The target is an allophanate hydrolase C-terminal domain-containing protein from Streptomycetaceae, or possibly one domain of it: MPRIFFNGQAMVGGPFHAKVADALIGPARTAPGYRFFSIDHSGGTDVCPGLLPDPTVDTAIEGELYDISLERLRDDVLPGEPRELELGVITLEDGSACFSMLLARGEAERGVHREITHHGGWRAYLATLGRTA

The starting binder is an antibody Fv with heavy and light variable domains: VH: EVQLVESGGGLVQPKGSLKLSCAASGFDFSDYSMNWVRQAPGKGLEWVARILKKADGYVTYYADSVKDRFTISRDDSQSMLYLQMNNLKTEDTAMYYCVRGRFVYWGQGTSVTVSS VL: DIQMTQSPASLSASVGETVTITCRASGNEPIIVAWFQQKQGKSPQLLVYNTNYLLDGVPSRFSGSGSGTQYSLKINSLQPEDFGSYYCQHEPLSPATFGGGTKLEIK

Folding the sequences together gives this model.
């Protein structure tokens, strides 16, 4: 069963969690070397995070690990992902690799996304905005 | 600017010992894991050891070829990385590099020769 | 442990040519690969991380690609400064495993 790391809207309590809830393994962290961004669609009502590998930093990002079939990834997860994200592979804190949505090549260079790395995760960031989801 | 400067290399006989040092500057040393990587003359790169940063418990990892003979350690107050090498073998002859975390920054290396 | 088999061991090419160096991983799990350049007498320098991300300051003629067990570094339009040795690496597991290297020579 392939594993995927979710760090935003599909996590427990998030608006898209129901699609993947039965596949939850548990909380997880990336290995060091990841930056984290907030992507704002249309005035802040449609926000999602974006994860970016960067070997010059030692920061790690909180999320959740899931066992999800390739068919469900194709049919239930990927069609709903925004254009700013693309499927890639990351390293988790334990050194293992898994799938994850990453900020697409070129998006970081546009300079339009808010860097939120120092919050360490999506829930912590949303809490600074007074939000739970 | 990030700088890593190794020292302590030299000529040593088999079964001998050496302690390598790496002086780090230009960044907050305590925020980064650190590695040693070696390169035998005319050969490729071989990862030797890693020590995690304080926030991650200073956990250490070793290549099988050096396990139980080498000890990686760090002193965050002095921004120093160390490699204690015991029971040295001729196959430990190499240039030894100090390398930050995700392998972006490398020192210039210190040479170790293990020979009768 | 993942073993990285790099090929070719050496390669001769002319300035202006395009070359490809390959690295094959043992095992069946997804992996991430990094690529390093080492010029004679110098320390290695990271070029590509996370399989296909180019480190800032590395010329755009370098690119990484691959999936599954096959990974490649491509150098378009070779320049005189590109000659040296190249290494792939299985990123950041302990052990961090390097390939055996490829020596890229002018001619």
């Amino acid at each position: 069963m392939p594993r995927i790391f979710f760090n935003g809207q599909a996590m427990v309590g998030g608006p898209f969690h129901a699609k993947v809830a039965d596949a939850l393994i548990g909380p997880a962290r990336t290995a060091p070397g990841y930056r984290f961004f907030s992507i704002d669609h249309s005035g802040g009502t449609d926000v999602c995070p974006g994860l970016l590998p960067d070997p010059t930093v030692d920061t790690a990002i909180e999320g959740e690990l899931y066992d999800i079939s390739l068919e469900r990834l194709r049919d239930d997860v990927l069609p709903g992902e925004p254009r700013e994200l693309e499927l890639g592979v990351i390293t988790l804190e334990d050194g293992s690799a898994c799938f994850s949505m990453l900020l697409a090549r070129g998006e970081a260079e546009r300079g339009v996304h808010r860097e939120i790395t120092h919050h360490g995760g999506w829930r912590a960031y949303l809490a600074t905005l007074g939000r739970t989801a | 600017e990030v700088q890593l400067v190794e020292s302590g290399g030299g000529l040593v006989q088999p079964k001998g010992s050496l302690k390598l040092s790496c002086a780090a500057s230009g960044f907050d040393f305590s925020d980064y894991s650190m590695n040693w990587v070696r390169q035998a003359p005319g050969k490729g790169l071989e990862w030797v050891a890693r020590i995690l940063k304080k926030a991650d418990g200073y956990v250490t990892y070793y290549a099988d070829s050096v396990k139980d003979r080498f000890t990686i350690s760090r002193d965050d107050s002095q921004s120093m990385l160390y490699l204690q090498m015991n029971n040295l073998k001729t196959e430990d002859t190499a240039m030894y590099y100090c390398v930050r975390g995700r392998f972006v920054y490398w020192g210039q290396g210190t040479s170790v020769t293990v020979s009768s | 442990d993942i073993q990285m088999t790099q090929s070719p061991a050496s390669l001769s090419a002319s300035v202006g040519e395009t070359v490809t160096i390959t690295c094959r991983a043992s095992g069946n799990e997804p992996i991430i690969v990094a690529w390093f350049q080492q010029k004679q007498g110098k320390s290695p320098q990271l070029l590509v991380y996370n399989t296909n991300y180019l480190l800032d300051g590395v010329p755009s003629r370098f690119s990484g690609s691959g999936s599954g067990t096959q990974y490649s570094l491509k150098i378009n339009s070779l320049q005189p400064e590109d000659f040296g040795s190249y290494y792939c690496q299985h990123e950041p597991l302990s052990p961090a495993t390097f390939g055996g290297g490829t020596k890229l020579e002018i001619k």

The site centres on target residues Pro53 to Asp58, where a strand runs into a loop. The heavy chain meets the Thr56 to Asp58 end and nearby Pro32, and both antibody chains surround Pro55. The light chain also covers target Pro53, Val89 and Arg105. Antibody residues are labelled heavy or light, and numbering is sequential along each chain. All structures and outcomes here are predictions, and none rests on a binding measurement. Each candidate is made from, and compared with, the best design so far, called the reference.

## Candidate 1: light 93

With light p.Leu93Pro in CDR-L3, predicted binding is stronger. The leucine only grazes target Gly95, whereas proline rests against it. Elsewhere, heavy Ser33 gains a hydrogen bond to target Asp58, heavy Arg102 settles against target Pro32, and heavy Asp56 no longer lies near the like-charged target Glu93. Proline restricts the backbone and may help the whole Fv sit better. This candidate becomes the reference.

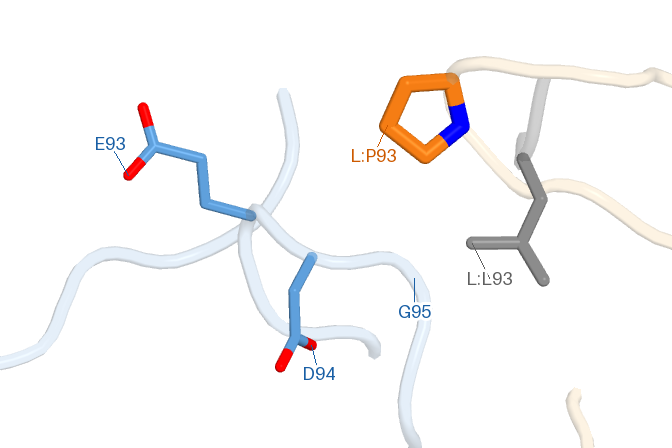
Light p.Leu93Pro, with the old side chain in gray overlaid on the new pose, the new one in orange, and target Glu93, Asp94 and Gly95 in blue. These views use one predicted model apiece and draw its polar contacts as dashes; the discussion ignores those that don't recur across predictions.

## Candidate 2: heavy 102

Heavy p.Arg102Asn in CDR-H3 is far inferior by the score. Arginine stretches across target Pro32, Gly33 and Pro55. The shorter asparagine keeps only Pro55, although it adds a hydrogen bond to the backbone of target Val57. Hydrogen bonds from heavy Ser33 to target Asp58 and from light Asn50 to target Val89 also disappear. The arginine's reach across two loops probably steadies the interface, and it stays.

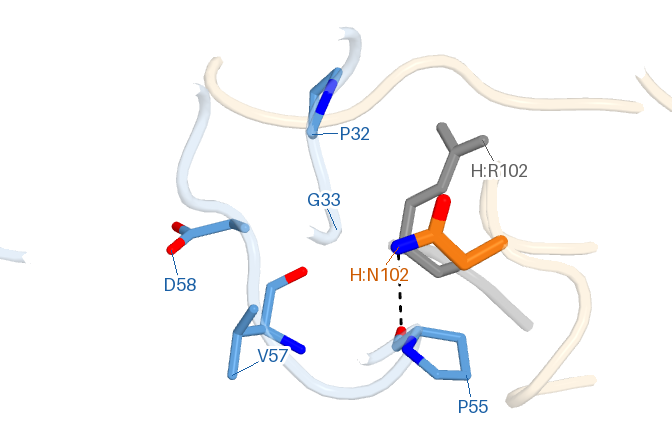
Heavy p.Arg102Asn beside target Pro32, Gly33, Pro55, Val57 and Asp58.

## Candidate 3: heavy 32

Predicted binding is much weaker after heavy p.Tyr32His in CDR-H1. Tyrosine lies against target Val57 and Asp58, but histidine reaches only Asp58, and neighbouring heavy Ser33 loses a hydrogen bond to that aspartate. A smaller, more polar ring seems a poor cover for the nonpolar valine. The mutation is dropped.

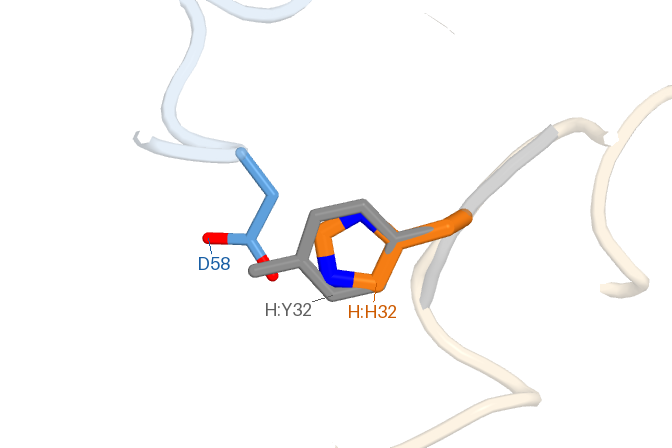
Heavy p.Tyr32His near target Asp58, with the old binder overlaid on the new pose.

## Candidate 4: light 53

Light p.Tyr53Leu in CDR-L2 gives much weaker predicted binding. The tyrosine contacts target Pro53 and Arg105, while leucine retains only Pro53. Hydrophobicity alone appears insufficient here, perhaps because a branched side chain lacks the broad, flat face of a ring. The reference keeps its tyrosine.

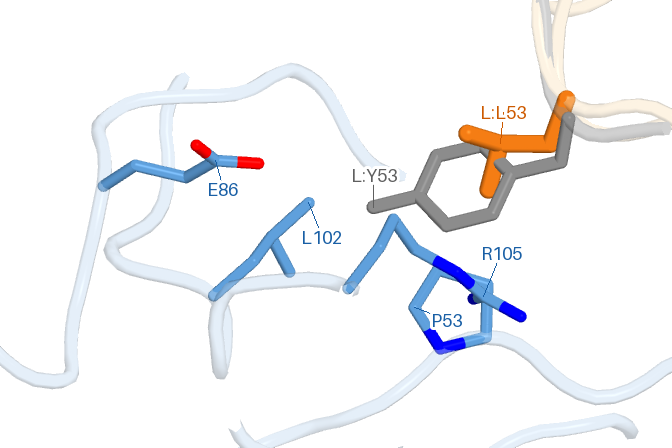
Light p.Tyr53Leu among target Pro53, Glu86, Leu102 and Arg105.

## Candidate 5: heavy 102 and light 30

Together, heavy p.Arg102Glu and light p.Pro30Glu are far inferior by the score. In the reference, the arginine spans target Pro32, Gly33 and Pro55, and the CDR-L1 proline just brushes target Ala97. The candidate cannot be placed reliably on the target, so its contacts are unknown. Acidic groups may suit these largely nonpolar patches poorly, but the loss cannot be assigned to either mutation alone. Neither is kept.

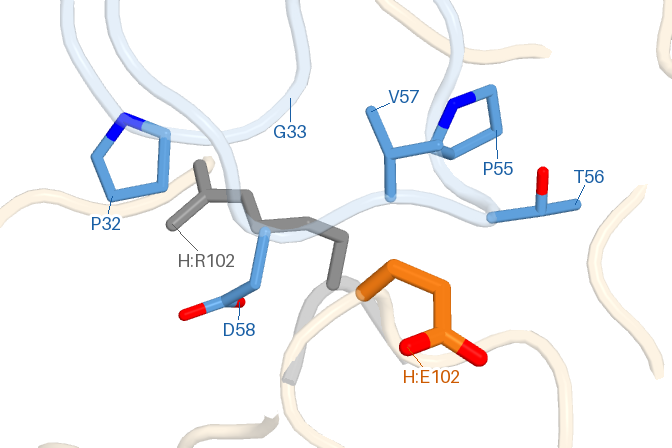
Heavy p.Arg102Glu, overlaid on the earlier pose, with target Pro32, Gly33 and Pro55 to Asp58.

## Candidate 6: light 91

Light p.Glu91Asn in CDR-L3 is superior by the score. The glutamate makes only marginal contact with target Thr91, and asparagine has no lasting target contact, so direct interactions do not explain the gain. Nearby light Pro93 does acquire a contact with target Pro32, suggesting that the loop settles differently. This candidate is the new reference.

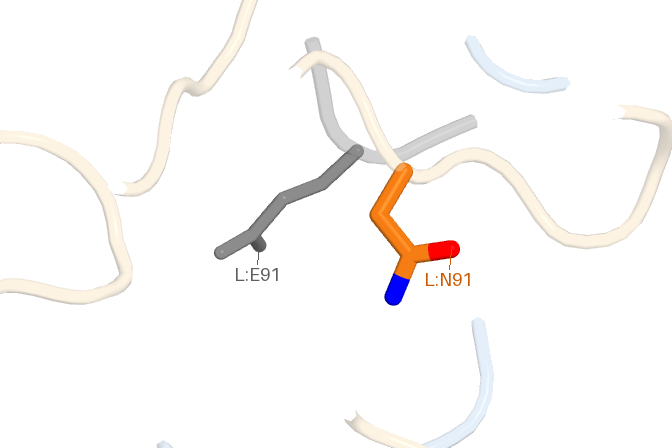
Light p.Glu91Asn, with no target residue close enough to be drawn.

## Candidate 7: heavy 52 and light 30

Combining heavy p.Leu52Arg in CDR-H2 with light p.Pro30Met makes predicted binding stronger. The leucine has no persistent partner, whereas arginine forms a salt bridge with target Glu93, despite lying near the positive target Arg29. Methionine replaces a glancing contact at target Ala97 with packing across Val89, Ala97 and Cys98, a strand surface suited to a flexible nonpolar chain. Heavy Lys53 also gains packing against target Asp58. Either mutation, or both, could account for the improvement, and both enter the reference.

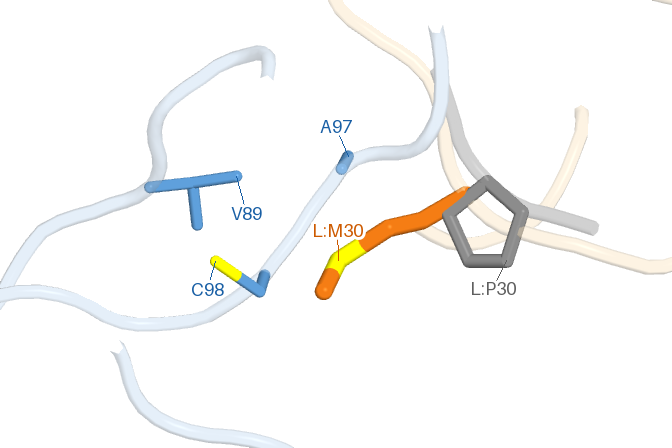
Light p.Pro30Met beside target Val89, Ala97 and Cys98.

## Candidate 8: heavy 33

Heavy p.Ser33Thr in CDR-H1 leaves predicted binding about the same. Both residues hydrogen-bond to target Asp58 through backbone and side chain. Threonine preserves the hydroxyl, and its extra methyl group appears to be tolerated without adding anything. Serine remains.

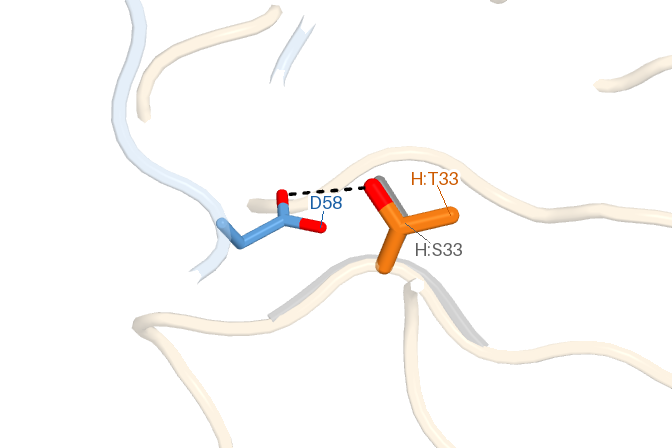
Heavy p.Ser33Thr next to target Asp58.

## Candidate 9: light 49

The framework mutation light p.Tyr49Phe is roughly level with the reference by the score. Either ring lies against target Pro53 and Pro55. Prolines pack well on aromatic faces, so the ring probably does the work and the hydroxyl is dispensable. The reference is unchanged.

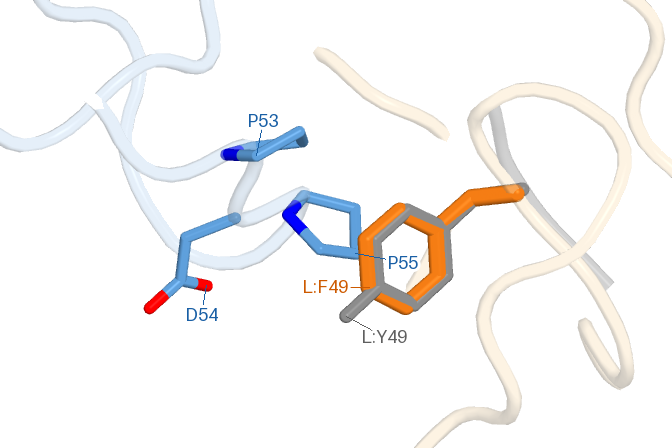
Light p.Tyr49Phe alongside target Pro53, Asp54 and Pro55.

## Candidate 10: light 52

Predicted binding is essentially unchanged by light p.Asn52Asp in CDR-L2. A hydrogen bond to target Arg105 becomes a salt bridge. The added attraction may be offset by the cost of drawing charged groups out of water, and the mutation is not adopted.

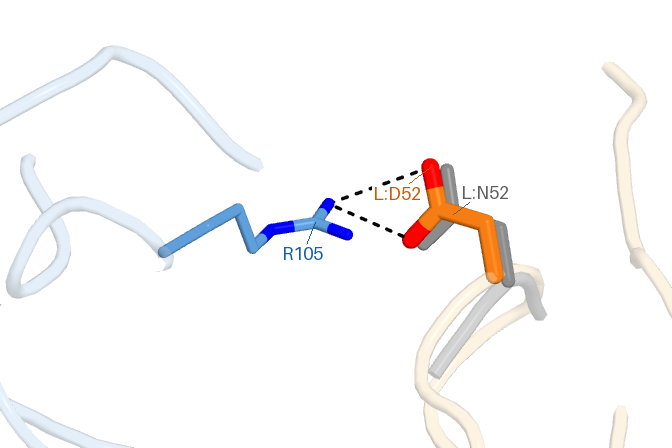
Light p.Asn52Asp with target Arg105.

## Candidate 11: light 55

Light p.Leu55Lys in CDR-L2 makes little difference by the score. Leucine only skims target Pro55, and lysine finds no stable partner. There seems to be little to lose at this peripheral position, which stays leucine.

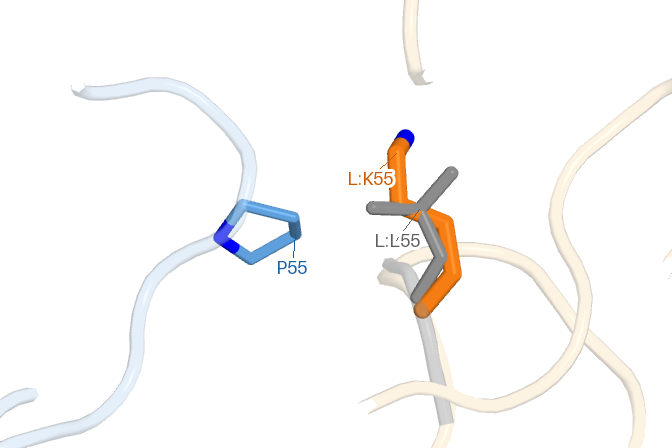
Light p.Leu55Lys near target Pro55.

## Candidate 12: light 50

With light p.Asn50Tyr in CDR-L2, predicted binding is far weaker. Asparagine touches target Pro53 and hydrogen-bonds to target Tyr34 and the Val89 backbone. Tyrosine contacts Tyr34 and Pro53, but trades those bonds for one to the backbone of target Gly33. The compact amide apparently links the two strands in a way that a bulky ring cannot, and it is retained.

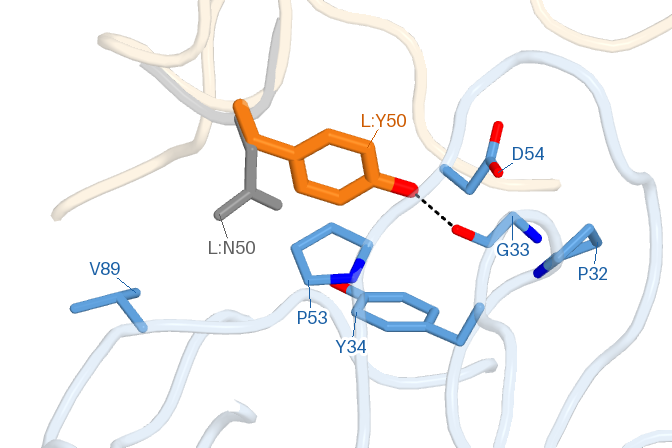
Light p.Asn50Tyr amid target Pro32, Gly33, Tyr34, Pro53, Asp54 and Val89.

## Candidate 13: light 93

Light p.Pro93Arg is far inferior by the score. In the current reference, the proline nestles against target Ala31, Pro32 and Glu93. Arginine instead lies on target Gly95 and forms a hydrogen bond between their backbones. Across the interface, heavy Tyr32 loses target Val57 and heavy Ser33 loses its bonds to target Asp58. Such distant losses suggest that the proline helps set the orientation of the Fv, and it stays.

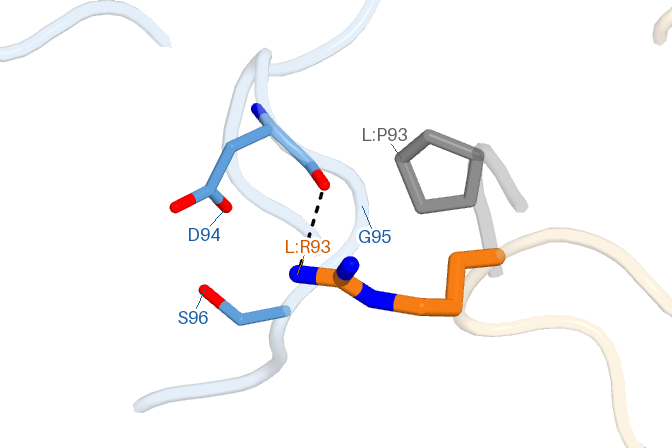
Light p.Pro93Arg by target Asp94, Gly95 and Ser96, with the old binder overlaid on the new pose.

## Candidate 14: light 52

After light p.Asn52Gln, predicted binding holds about steady. The longer amide loses the hydrogen bond to target Arg105 and forms no regular contact in its place. Since neither removing this bond nor turning it into a salt bridge matters much, it probably contributes little. The reference keeps asparagine.

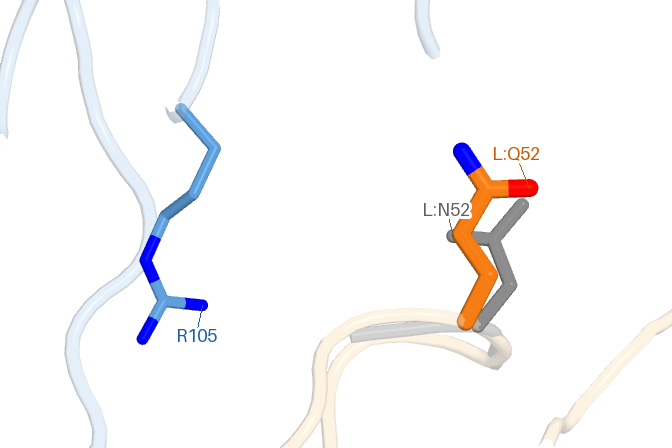
Light p.Asn52Gln with target Arg105.

## Candidate 15: light 53

Light p.Tyr53Trp is comparable to the reference by the score. Tryptophan preserves the contacts with target Pro53 and Arg105 and extends to target Leu52 and Leu102. A larger ring evidently fits in the model, but the wider contact brings no clear advantage and the mutation is not carried forward.

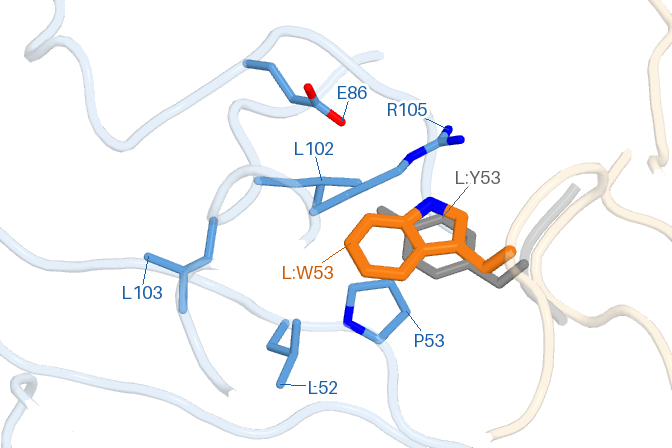
Light p.Tyr53Trp among target Leu52, Pro53, Glu86, Leu102, Leu103 and Arg105.

## Candidate 16: light 53

Predicted binding is much the same with light p.Tyr53Phe. Phenylalanine keeps target Pro53 and touches target Leu102 in place of Arg105. Leucine at this position, tried on an earlier reference, also loses Arg105 yet fares far worse. The likely requirement is therefore an aromatic ring, more than the hydroxyl or the arginine contact. Tyrosine remains.

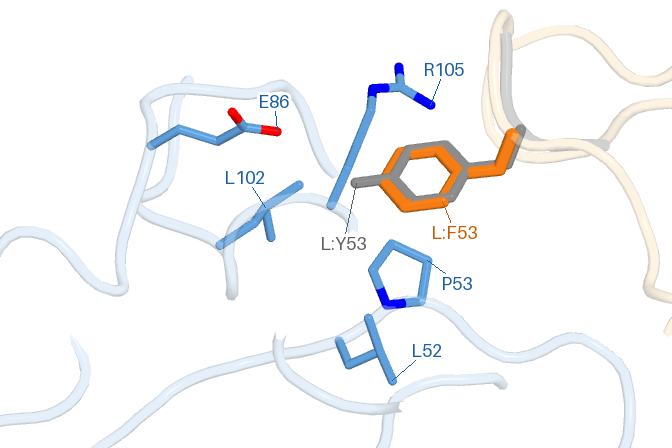
Light p.Tyr53Phe among target Leu52, Pro53, Glu86, Leu102 and Arg105.

## Candidate 17: light 30 and light 49

Pairing light p.Met30Ile with light p.Tyr49Leu makes predicted binding much weaker. In the reference, methionine covers target Val89, Ala97 and Cys98, and tyrosine covers target Pro53 and Pro55. No dependable arrangement of the new complex emerges. Loss of the aromatic face is a plausible cause, as is the shorter reach of isoleucine, but the two cannot be separated. Both mutations are discarded.

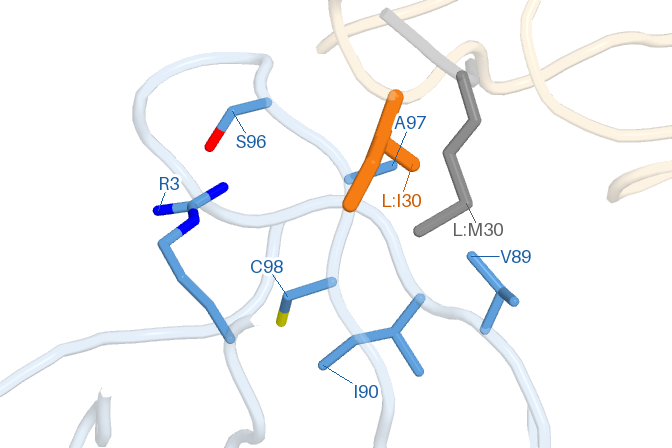
Light p.Met30Ile, overlaid on the earlier pose, with target Arg3, Val89, Ile90 and Ser96 to Cys98.

## The resulting design

Candidate 7 is the best design overall, carrying heavy p.Leu52Arg and light p.Pro30Met, p.Glu91Asn and p.Leu93Pro. It is far superior to the starting Fv by the score, and its interface is predicted with confidence.

Its sequence is: VH: EVQLVESGGGLVQPKGSLKLSCAASGFDFSDYSMNWVRQAPGKGLEWVARIRKKADGYVTYYADSVKDRFTISRDDSQSMLYLQMNNLKTEDTAMYYCVRGRFVYWGQGTSVTVSS VL: DIQMTQSPASLSASVGETVTITCRASGNEMIIVAWFQQKQGKSPQLLVYNTNYLLDGVPSRFSGSGSGTQYSLKINSLQPEDFGSYYCQHNPPSPATFGGGTKLEIK

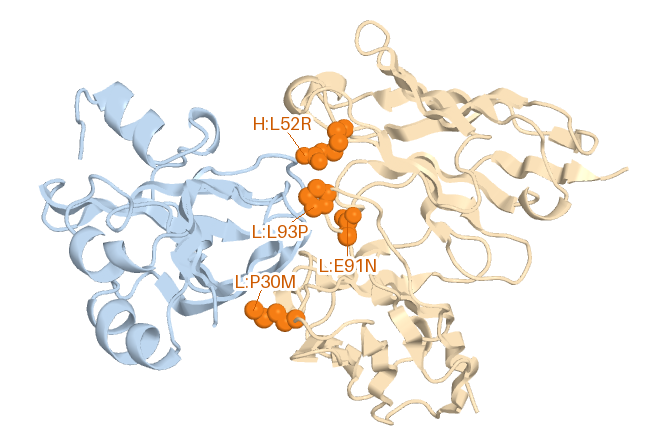
The whole final complex, with the target pale blue, the binder pale orange and the side chains that differ from the start as orange spheres.

## What the target asks of a binder

The predictions favor aromatic faces along target Pro53 to Asp58. Light 53 accepts tyrosine, phenylalanine or tryptophan, light 49 accepts tyrosine or phenylalanine, and heavy 32 prefers tyrosine to histidine. They also favor a long arginine at heavy 102 to span target Pro32 and Pro55, and a compact asparagine at light 50 to link target Tyr34 and Val89. Target Asp58 is held by a small hydroxyl residue at heavy 33 and by heavy Lys53, which no candidate varies.

Around this core, the predictions favor proline at light 93 and asparagine over glutamate at light 91. Arginine at heavy 52, facing target Glu93, and methionine at light 30, on the nonpolar strand surface, are supported only as a pair. Light 52 and light 55 tolerate the substitutions tried but gain nothing from them.

The modelled losses argue against shortening heavy 102, placing a bulky ring at light 50, removing the ring at light 53 or exchanging the proline at light 93 for arginine. They also disfavor glutamates at heavy 102 and light 30 together, and isoleucine at light 30 combined with leucine at light 49. Overall, the favored binder keeps its rings and closely fitted hydrogen bonds around the central loop while extending its contacts at the edges.